# Editing a minibinder against MGM101

The target is the fungal mitochondrial genome maintenance protein MGM101.

Target sequence: MHHINLFYGLLYLPEIKYRRILNKAFGPGGWGLAPRGEHTISPKNVSREYALICRGRFVSQARGEQDFFDVSGLPTASEGCKSNALMRCCKDLGIASELWDPTFIRKFKKKYCVEVWAEHVTTKKKKKLWRKKDDVLEYPYKEN

Starting binder: QSFFSSSSSRRAKQEFLAKNADKFKKFLKENRGVEDPDEDKLMIIFFIFLETLSEDELVEAFGADREVVKFLISN

Co-folded model of the target and the binder:
């Protein structure tokens, strides 16, 4: 049986893949990370909040962080902090890379899922929803 | 370097997405629960697809012409 969470989403893509993807999507000058404040520096950690901006529009925001051993490593850690923020901004999309595979999802649905009529318990509206064959619909929907 | 070639490729991918945006949004909603992503999120998601799926998977997934898919992933 395939587990949906066997697919590890954007969390498992290396940082270089995220930069490559954004460059391909928007062009090298079409996106960037804008700082949202100053660095926060503790004895062995640096962090900073960054916003991902694409084509001049806000997409996502996250606080990046990086450990360092001593103060001589702070400049390198500051760069790692920015890279960590980028990965976290992309992770907020919440999508495992295999869940972007339409062929896998189609086969998974055919093998393990059923489409059922459901009713919203409060509004009484009806619609068709997918569920796993061995599962039940989550509140607020109940199967008719 | 080949900046113009990259721009042409990007525009073709963006145009394909624009023509198929409703279909793709429906796919994302039904299969991942991604609710109505904005234009920029949809673009990021699409380009991840182009980087991570095989030619055969893209053809099957979108019901697209194999030659269109070949063009999209080769650039």
């Amino acid at each position: 049986m395939h587990h949906i969470n066997l697919f590890y989403g954007l969390l498992y893509l290396p940082e270089i893949k995220y930069r490559r993807i954004l460059n391909k999507a928007f062009g090298p000058g079409g996106w960037g990370l804008a700082p949202r404040g100053e660095h926060t520096i503790s004895p062995k950690n640096v962090s900073r909040e960054y916003a991902l901006i694409c084509r001049g529009r806000f997409v996502s925001q996250a606080r990046g962080e990086q450990d360092f051993f001593d103060v001589s490593g702070l400049p390198t850690a500051s760069e790692g902090c920015k890279s960590n923020a980028l990965m976290r901004c992309c992770k907020d999309l919440g999508i495992a890379s295999e869940l972007w595979d339409p062929t896998f999802i189609r086969k998974f649905k055919k093998k393990y899922c059923v489409e059922v009529w459901a009713e919203h318990v409060t509004t009484k509206k009806k619609k068709k929803l997918w569920r796993k064959k061995d599962d039940v619909l989550e509140y607020p929907y109940k199967e008719n | 370097q080949s900046f113009f070639s990259s721009s042409s490729s990007r525009r073709a991918k963006q145009e394909f997405l624009a023509k198929n945006a409703d279909k793709f949004k429906k796919f994302l909603k039904e299969n991942r629960g991604v609710e109505d992503p904005d234009e920029d999120k949809l673009m990021i998601i699409f380009f991840i697809f182009l980087e991570t799926l095989s030619e055969d998977e893209l053809v099957e997934a979108f019901g697209a012409d194999r030659e269109v898919v070949k063009f999209l992933i080769s650039n």

Every structure and binding outcome here is a computed prediction, with no experimental measurement behind it.

## T52L

Would T52L be worth keeping? Not especially; predicted binding barely changes. Binder Thr52, on helix 2, has no steady target contact, and leucine only grazes target Leu13. The pose shifts, and binder Glu51 stops packing against target Lys24. The starting design remains the incumbent.

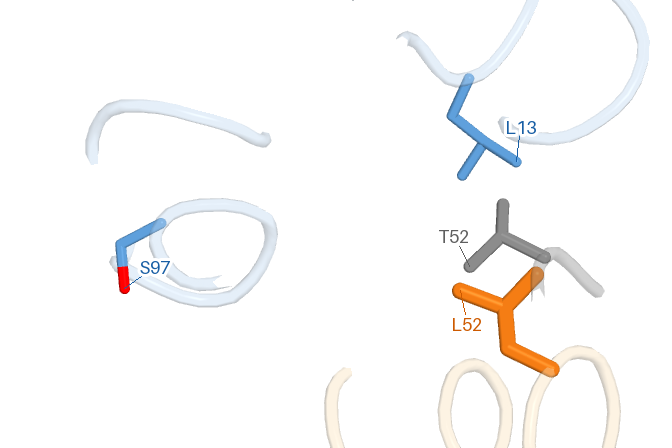
T52L near target Leu13 and Ser97, with the old side chain gray, the new one orange and target residues blue. Here and below, any dashes link polar atoms that lie close in one sampled model; only those that persist from model to model count as bonds in the text.

## E60D

What verdict does E60D get? Neutral; modelled binding is flat. Neither acid at this helix 3 position holds a target contact, which may be why shortening it matters little despite a shift in pose. Glu60 stays.

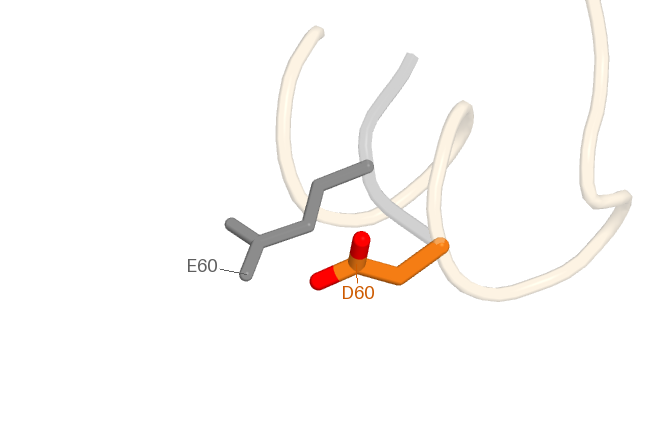
E60D, with the old binder laid onto the new pose and no target residue close enough to draw.

## M43I

Does M43I cost any binding? No, it brings a predicted gain and joins the incumbent. Both side chains rest against target Phe26 from helix 2, and the pose shifts. The contacts don't explain the gain, though the stiffer, branched isoleucine may fit more snugly.

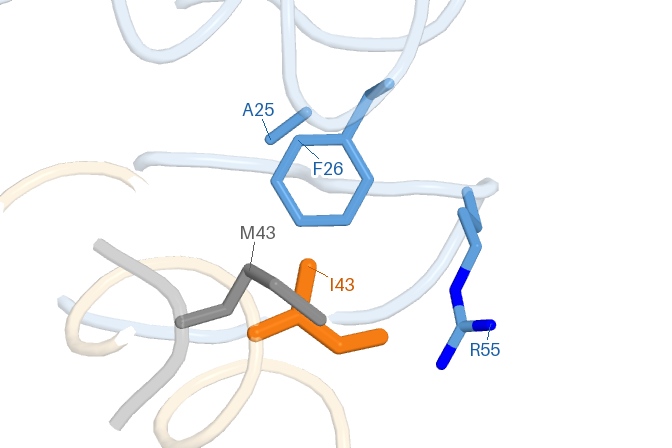
M43I beside target Ala25, Phe26 and Arg55.

## I43Y

Is binding lost with I43Y? Yes, predicted binding falls sharply, and the variant has no reliable pose. The space beside target Phe26 that accommodates methionine or isoleucine is probably too tight for a rigid aromatic ring. Ile43 stays.

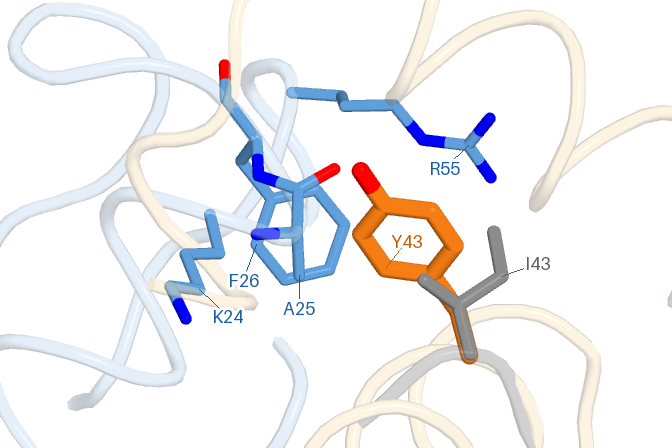
I43Y laid onto the earlier design's pose, near target Lys24, Ala25, Phe26 and Arg55.

## V34I, D40N, I48F and L72F

On a budget that covers only improvements, do V34I, D40N, I48F and L72F qualify? They do; predicted binding rises, and all four enter the incumbent.

On helix 2, Asp40 forms salt bridges with target Arg55 and Arg57, whereas neutral Asn40 hydrogen-bonds to Arg55 and the target's Cys54 backbone. Phe48 keeps isoleucine's contacts with target Tyr18, Ile21 and Ile95 and extends to Leu13 and Cys90, plausibly filling this hydrophobic patch better. Loop residue Ile34 only brushes the target, and Phe72 on helix 4 has no steady contact.

Elsewhere, binder Arg10 gains a hydrogen bond to the target's Asn23 backbone, and binder Ile44 reaches target Cys54 and Val59. No single edit can claim the credit.

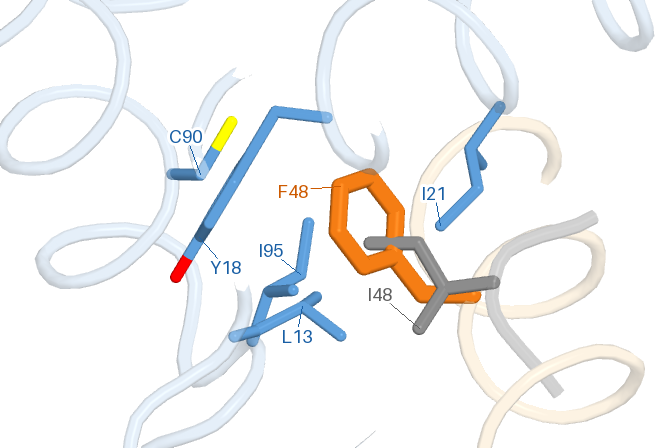
I48F among target Leu13, Tyr18, Ile21, Cys90 and Ile95.

## R10I, I34P, F47L and E51T

Are R10I, I34P, F47L and E51T positive, negative or null for affinity? Strongly negative in the prediction, with no dependable pose, so none is kept.

In the incumbent, Arg10 on helix 1 hydrogen-bonds to the backbone of target Asn23 and Lys24. On helix 2, Phe47 lies against target Lys24 and Ala25, and Glu51 forms a salt bridge with Lys24. Shortening all three may undo the grip on this stretch, although proline could also distort the binder's loop.

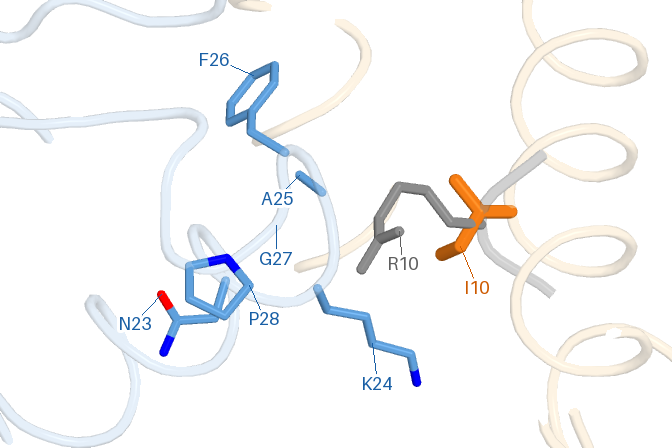
R10I beside the target stretch from Asn23 to Pro28.

## R10Q and I34M

Are R10Q and I34M worth adopting? Not especially; computed binding is about level, and the incumbent stands. Gln10 gives up arginine's backbone hydrogen bonds and its contacts with target Ala25 and Phe26, leaning on Lys24 instead. Met34 just skims target Leu93. Those hydrogen bonds seem dispensable here, perhaps because a long polar side chain still reaches the target.

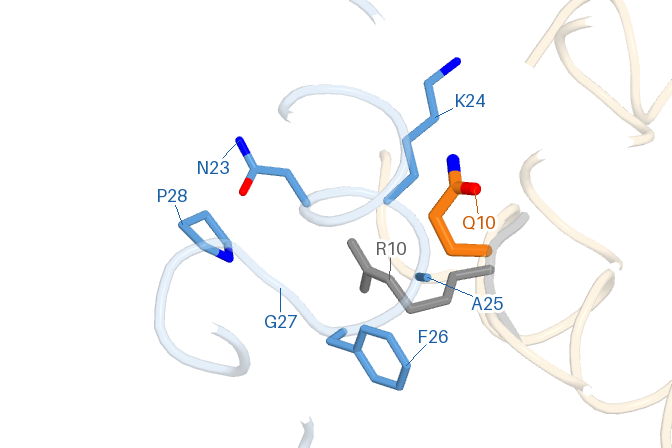
R10Q near target Asn23, Lys24, Ala25 and Phe26.

## S6D and K41Y

How should we judge S6D with K41Y? Unfavourably; predicted binding drops, and both are discarded. Position 6 on helix 1 has no steady contact either way. On helix 2, Lys41 lies against target Val59 and Leu93, while tyrosine keeps Leu93 and hydrogen-bonds to its backbone but loses Val59. Binder Ile44 also loses target Leu93, and binder Glu51 its hydrogen bond to target His3.

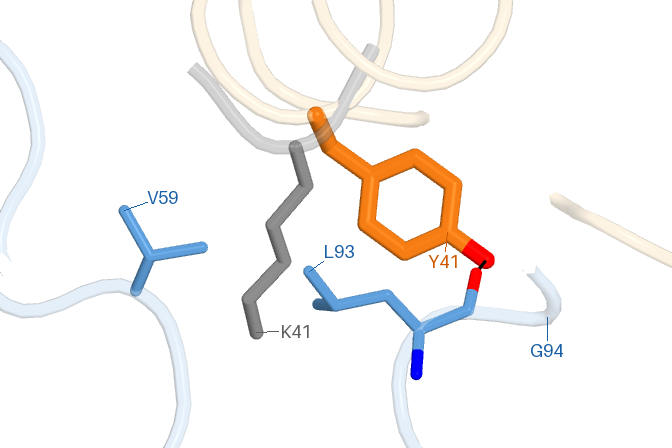
K41Y, from the variant with S6D, near target Val59, Leu93 and Gly94.

## S2L and K41Y

Do S2L and K41Y cost us binding? Yes, the model predicts a loss, so neither is kept. Position 2, in a loop, holds no target contact before or after. Tyr41 again trades target Val59 for a hydrogen bond to the Leu93 backbone. Binder Arg10 picks up contact with target Lys24, but Glu51's bond to target His3 disappears again. Suspicion falls on the shared tyrosine.

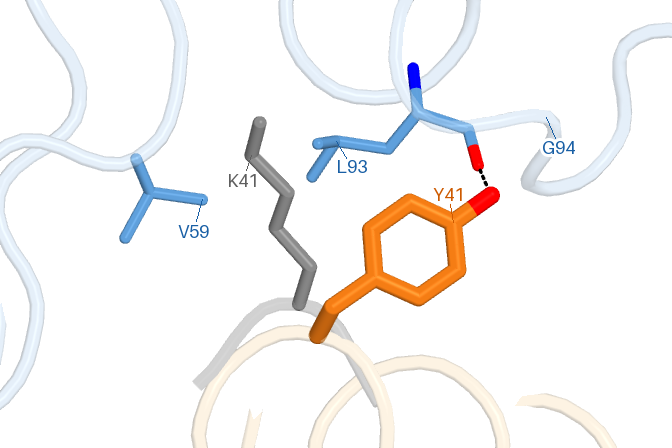
K41Y, from the variant with S2L, near target Val59, Leu93 and Gly94.

## F27Y and K41Y

Is binding lost with F27Y and K41Y? Yes, heavily, according to the prediction, and Lys41 and Phe27 stay. Tyr41 makes the same contacts with target Leu93, while position 27 on helix 1 has no steady target contact. The contacts don't explain the deeper drop, but tyrosine's new hydrogen bond has not paid off in any of these pairings.

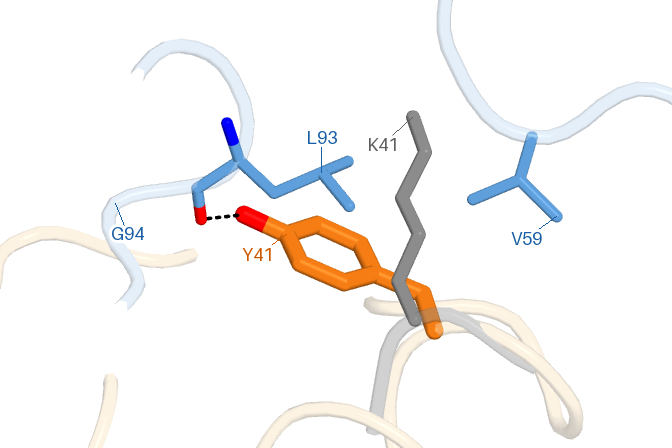
K41Y, from the variant with F27Y, near target Val59, Leu93 and Gly94.

## N40E, F47L, F48I and T52F

If only gains make the cut, do N40E, F47L, F48I and T52F qualify? They don't; modelled binding plunges and the pose becomes uncertain. Glutamate lengthens the side chain that hydrogen-bonds to target Cys54 and Arg55. Positions 47 and 48 lose the rings that cover target Ala25 and Ile21, while a ring arrives where Thr52 grazes target Met1 and His2. Any of these could spoil helix 2's fit, and none is kept.

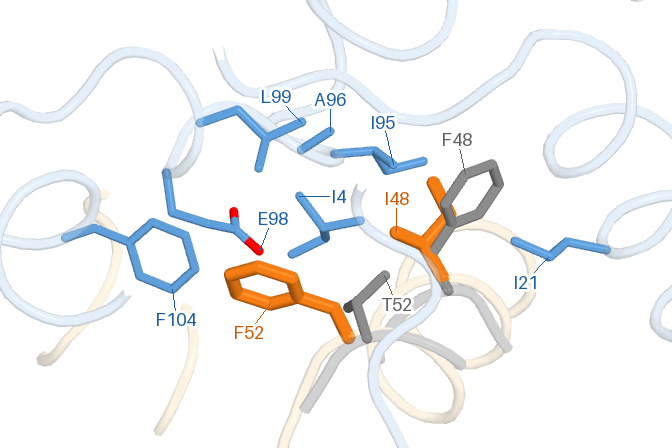
F48I and T52F laid onto the earlier design's pose, near target Ile4, Ile21, Ile95 and Phe104.

## I43S, I44L, F47I and T52I

How do I43S, I44L, F47I and T52I rate for affinity? Very negative, most likely; no credible pose is predicted, and the incumbent stands. Serine removes hydrophobic bulk beside target Phe26, and Ile47 lacks the ring that covers target Lys24 and Ala25. Leucine reshapes position 44, which nestles among target Leu22, Phe26, Leu93 and Ile95, while position 52 starts with only marginal contacts. Shape probably matters as much as hydrophobicity, but the effects can't be separated.

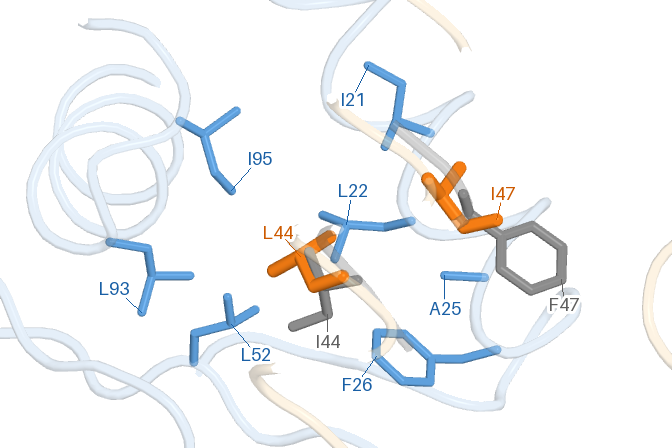
I44L and F47I near target Ile21, Leu22, Ala25, Phe26, Leu93 and Ile95.

## F16W and F48Y

Would F16W and F48Y be worth keeping? Yes, predicted binding improves greatly, and this variant becomes the incumbent.

Tyr48 keeps the ring against target Leu13, Ile21 and Ile95, leaves Tyr18 and Cys90, and adds hydrogen bonds to Glu98 and the Ala96 backbone. Tyrosine suits a site where a hydrophobic patch borders polar partners. Binder Asn40 gains contact with target Phe26 and Val59, while binder Ile44 loses Cys54, Val59 and Leu93.

Position 16 on helix 1 has no steady target contact with either ring. That makes Tyr48 the likelier cause, though tryptophan could help through the binder's fold.

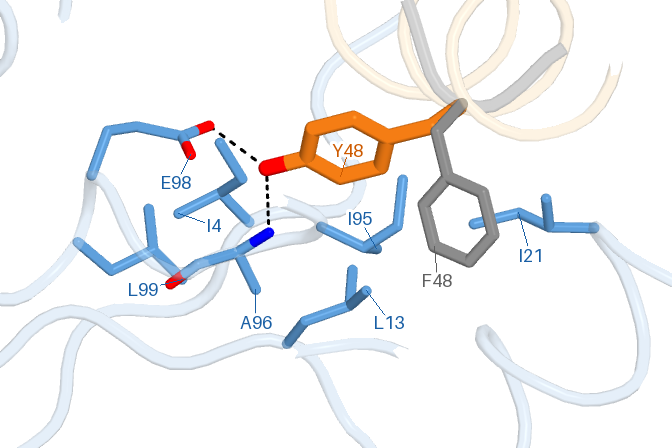
F48Y among target Leu13, Ile21, Ile95, Ala96 and Glu98.

## N40L

What is the verdict on N40L? Very unfavourable; predicted binding collapses, leaving no trustworthy pose. Asn40 sits against target Phe26, Cys54 and Val59 while hydrogen-bonding to Arg55 and the Cys54 backbone. Leucine is similar in size but cannot make those bonds, suggesting that this spot needs polarity. Asn40 stays.

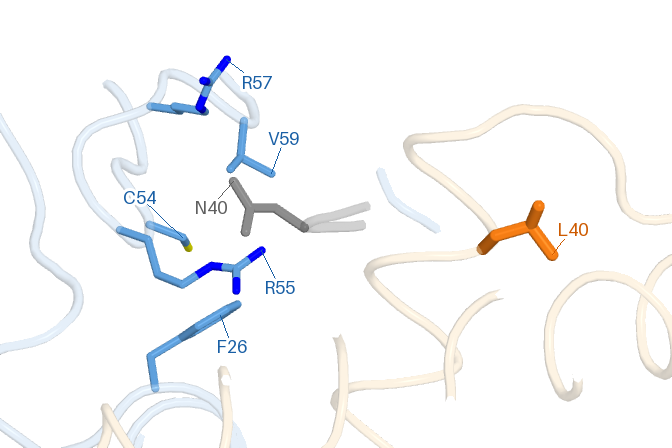
N40L laid onto the earlier design's pose, near target Phe26, Cys54, Arg55, Arg57 and Val59.

## R10V

Does R10V cost anything? Yes, a great deal of predicted binding, so Arg10 stays. Arginine bonds to the backbone of target Asn23 and Lys24 and lies along Ala25 and Phe26, whereas valine holds no steady contact. Since glutamine was tolerated alongside I34M, the problem may be lost reach and polarity more than lost charge.

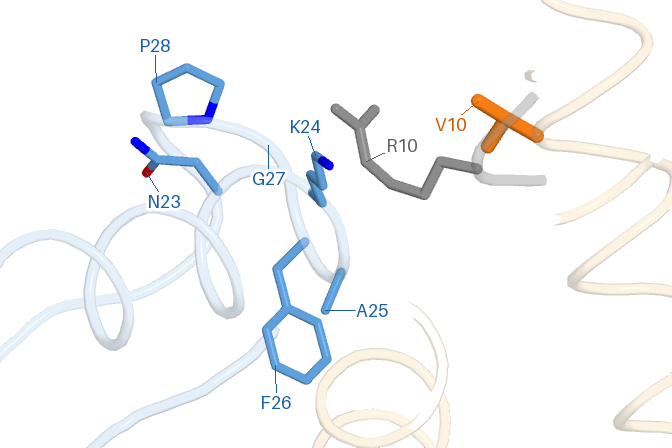
R10V beside target Asn23, Lys24, Ala25 and Phe26.

## E51I

Is binding lost with E51I? Yes, computed binding declines steeply, and Glu51 stays. Isoleucine touches the same target residues, His3, Arg20, Ile21 and Lys24, but forfeits the salt bridges to Arg20 and Lys24 and the hydrogen bond to His3. Binder Ile45 also loses target Ile95. Nonpolar contact seems a poor substitute for an acid beside these basic residues.

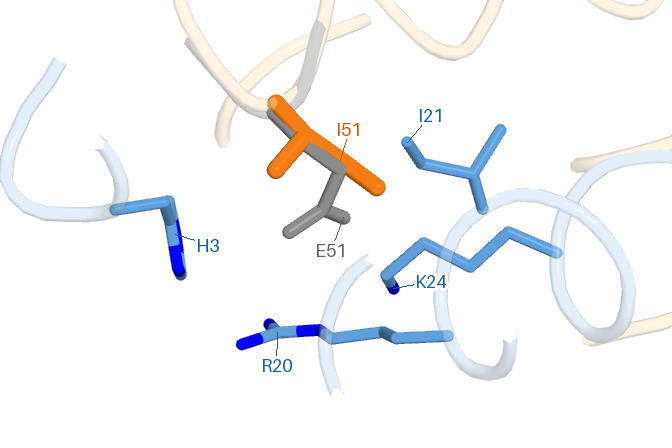
E51I among target His3, Arg20, Ile21 and Lys24.

## K41F

If we pay only for better binding, does K41F qualify? It doesn't; predicted binding is much weaker, and Lys41 stays. Both side chains touch target Leu93, but with phenylalanine, binder Arg10 loses its backbone bonds to target Asn23 and Lys24. Together with the tyrosine variants, this suggests that a ring here unsettles the wider fit.

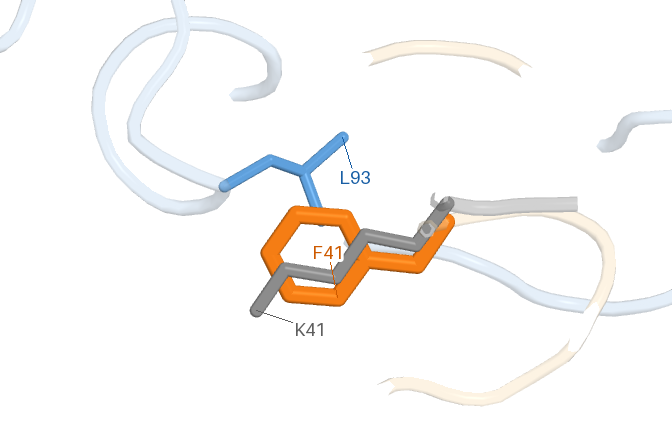
K41F beside target Leu93.

## R10K, Q14D, I44V and F47V

Are R10K, Q14D, I44V and F47V a plus, a minus or neither for affinity? Most likely a minus in the model, and none is adopted.

Lys10 hydrogen-bonds to the target's Ala25 backbone in place of Asn23 and Lys24, bringing its positive charge near target Arg55. Asp14 loses glutamine's bond to that Ala25 backbone. Val44 swaps target Leu22 for Leu93, and Val47 adds target Ile21. Binder Asn40 also loses its bond to target Arg55. Charge repulsion and missing hydrogen bonds may both contribute.

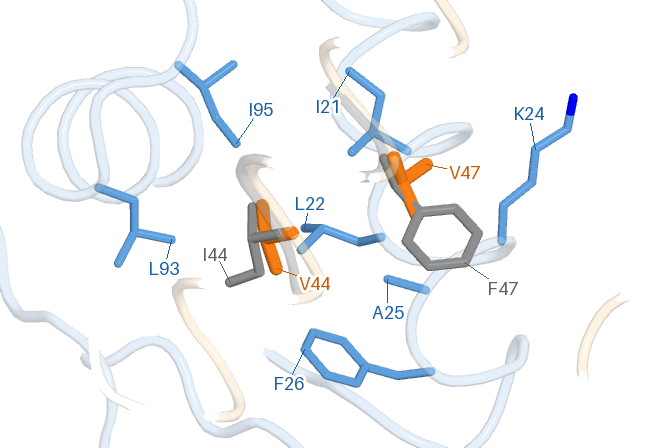
I44V and F47V near target Ile21, Leu22, Lys24, Ala25, Phe26, Leu93 and Ile95.

## E39P, K41I, I43V and E51V

Should we adopt E39P, K41I, I43V and E51V? No, predicted binding falls a long way. Pro39 loses the salt bridge to target Arg55, and Val51 loses those to target Arg20 and Lys24. Ile41 adds target Val59, while Val43 keeps target Ala25 and Phe26. Binder Gln14 gains a hydrogen bond to Arg55, but binder Asn40 loses its own. Removing both acids is a plausible cause, consistent with E51I.

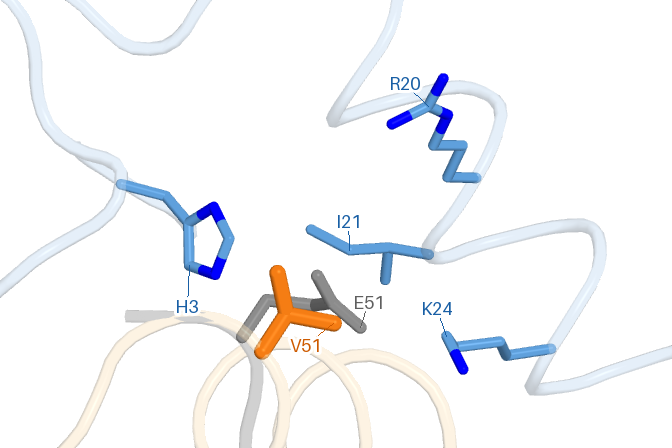
E51V among target His3, Arg20, Ile21 and Lys24.

## What MGM101 wants from a binder

The best design carries F16W, V34I, D40N, M43I, I48Y and L72F. It is predicted to bind far better than the start, with a confidently modelled interface.

Final binder: QSFFSSSSSRRAKQEWLAKNADKFKKFLKENRGIEDPDENKLIIIFFYFLETLSEDELVEAFGADREVVKFFISN

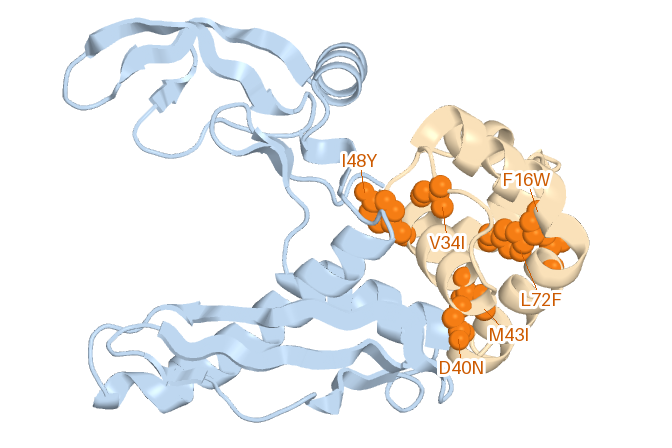
The final complex, with the target pale blue, the binder pale orange and side chains that differ from the start as orange spheres.

The predictions favor a hydrophobic face on helix 2. Binder Ile43, Ile44, Ile45 and Phe47 cover target Leu22, Ala25, Phe26 and Ile95, although only position 43 among these was edited alone. At 48, they favor tyrosine, which combines a ring against target Leu13, Ile21 and Ile95 with hydrogen bonds to Ala96 and Glu98.

Around that face they favor polar side chains: a small one, asparagine, at 40 for target Cys54 and Arg55, glutamate at 51 for target Arg20 and Lys24, lysine at 41, and a long polar residue at 10. With less direct evidence for their importance, binder Gln14 bonds to target Ala25, and binder Arg32, Glu39 and Glu57 pair with target Glu98, Arg55 and Lys111, respectively.

The predictions argue against aromatic rings at 41 or 43, nonpolar replacements at 10, 40 or 51, and reshaping several of helix 2's hydrophobic residues at once.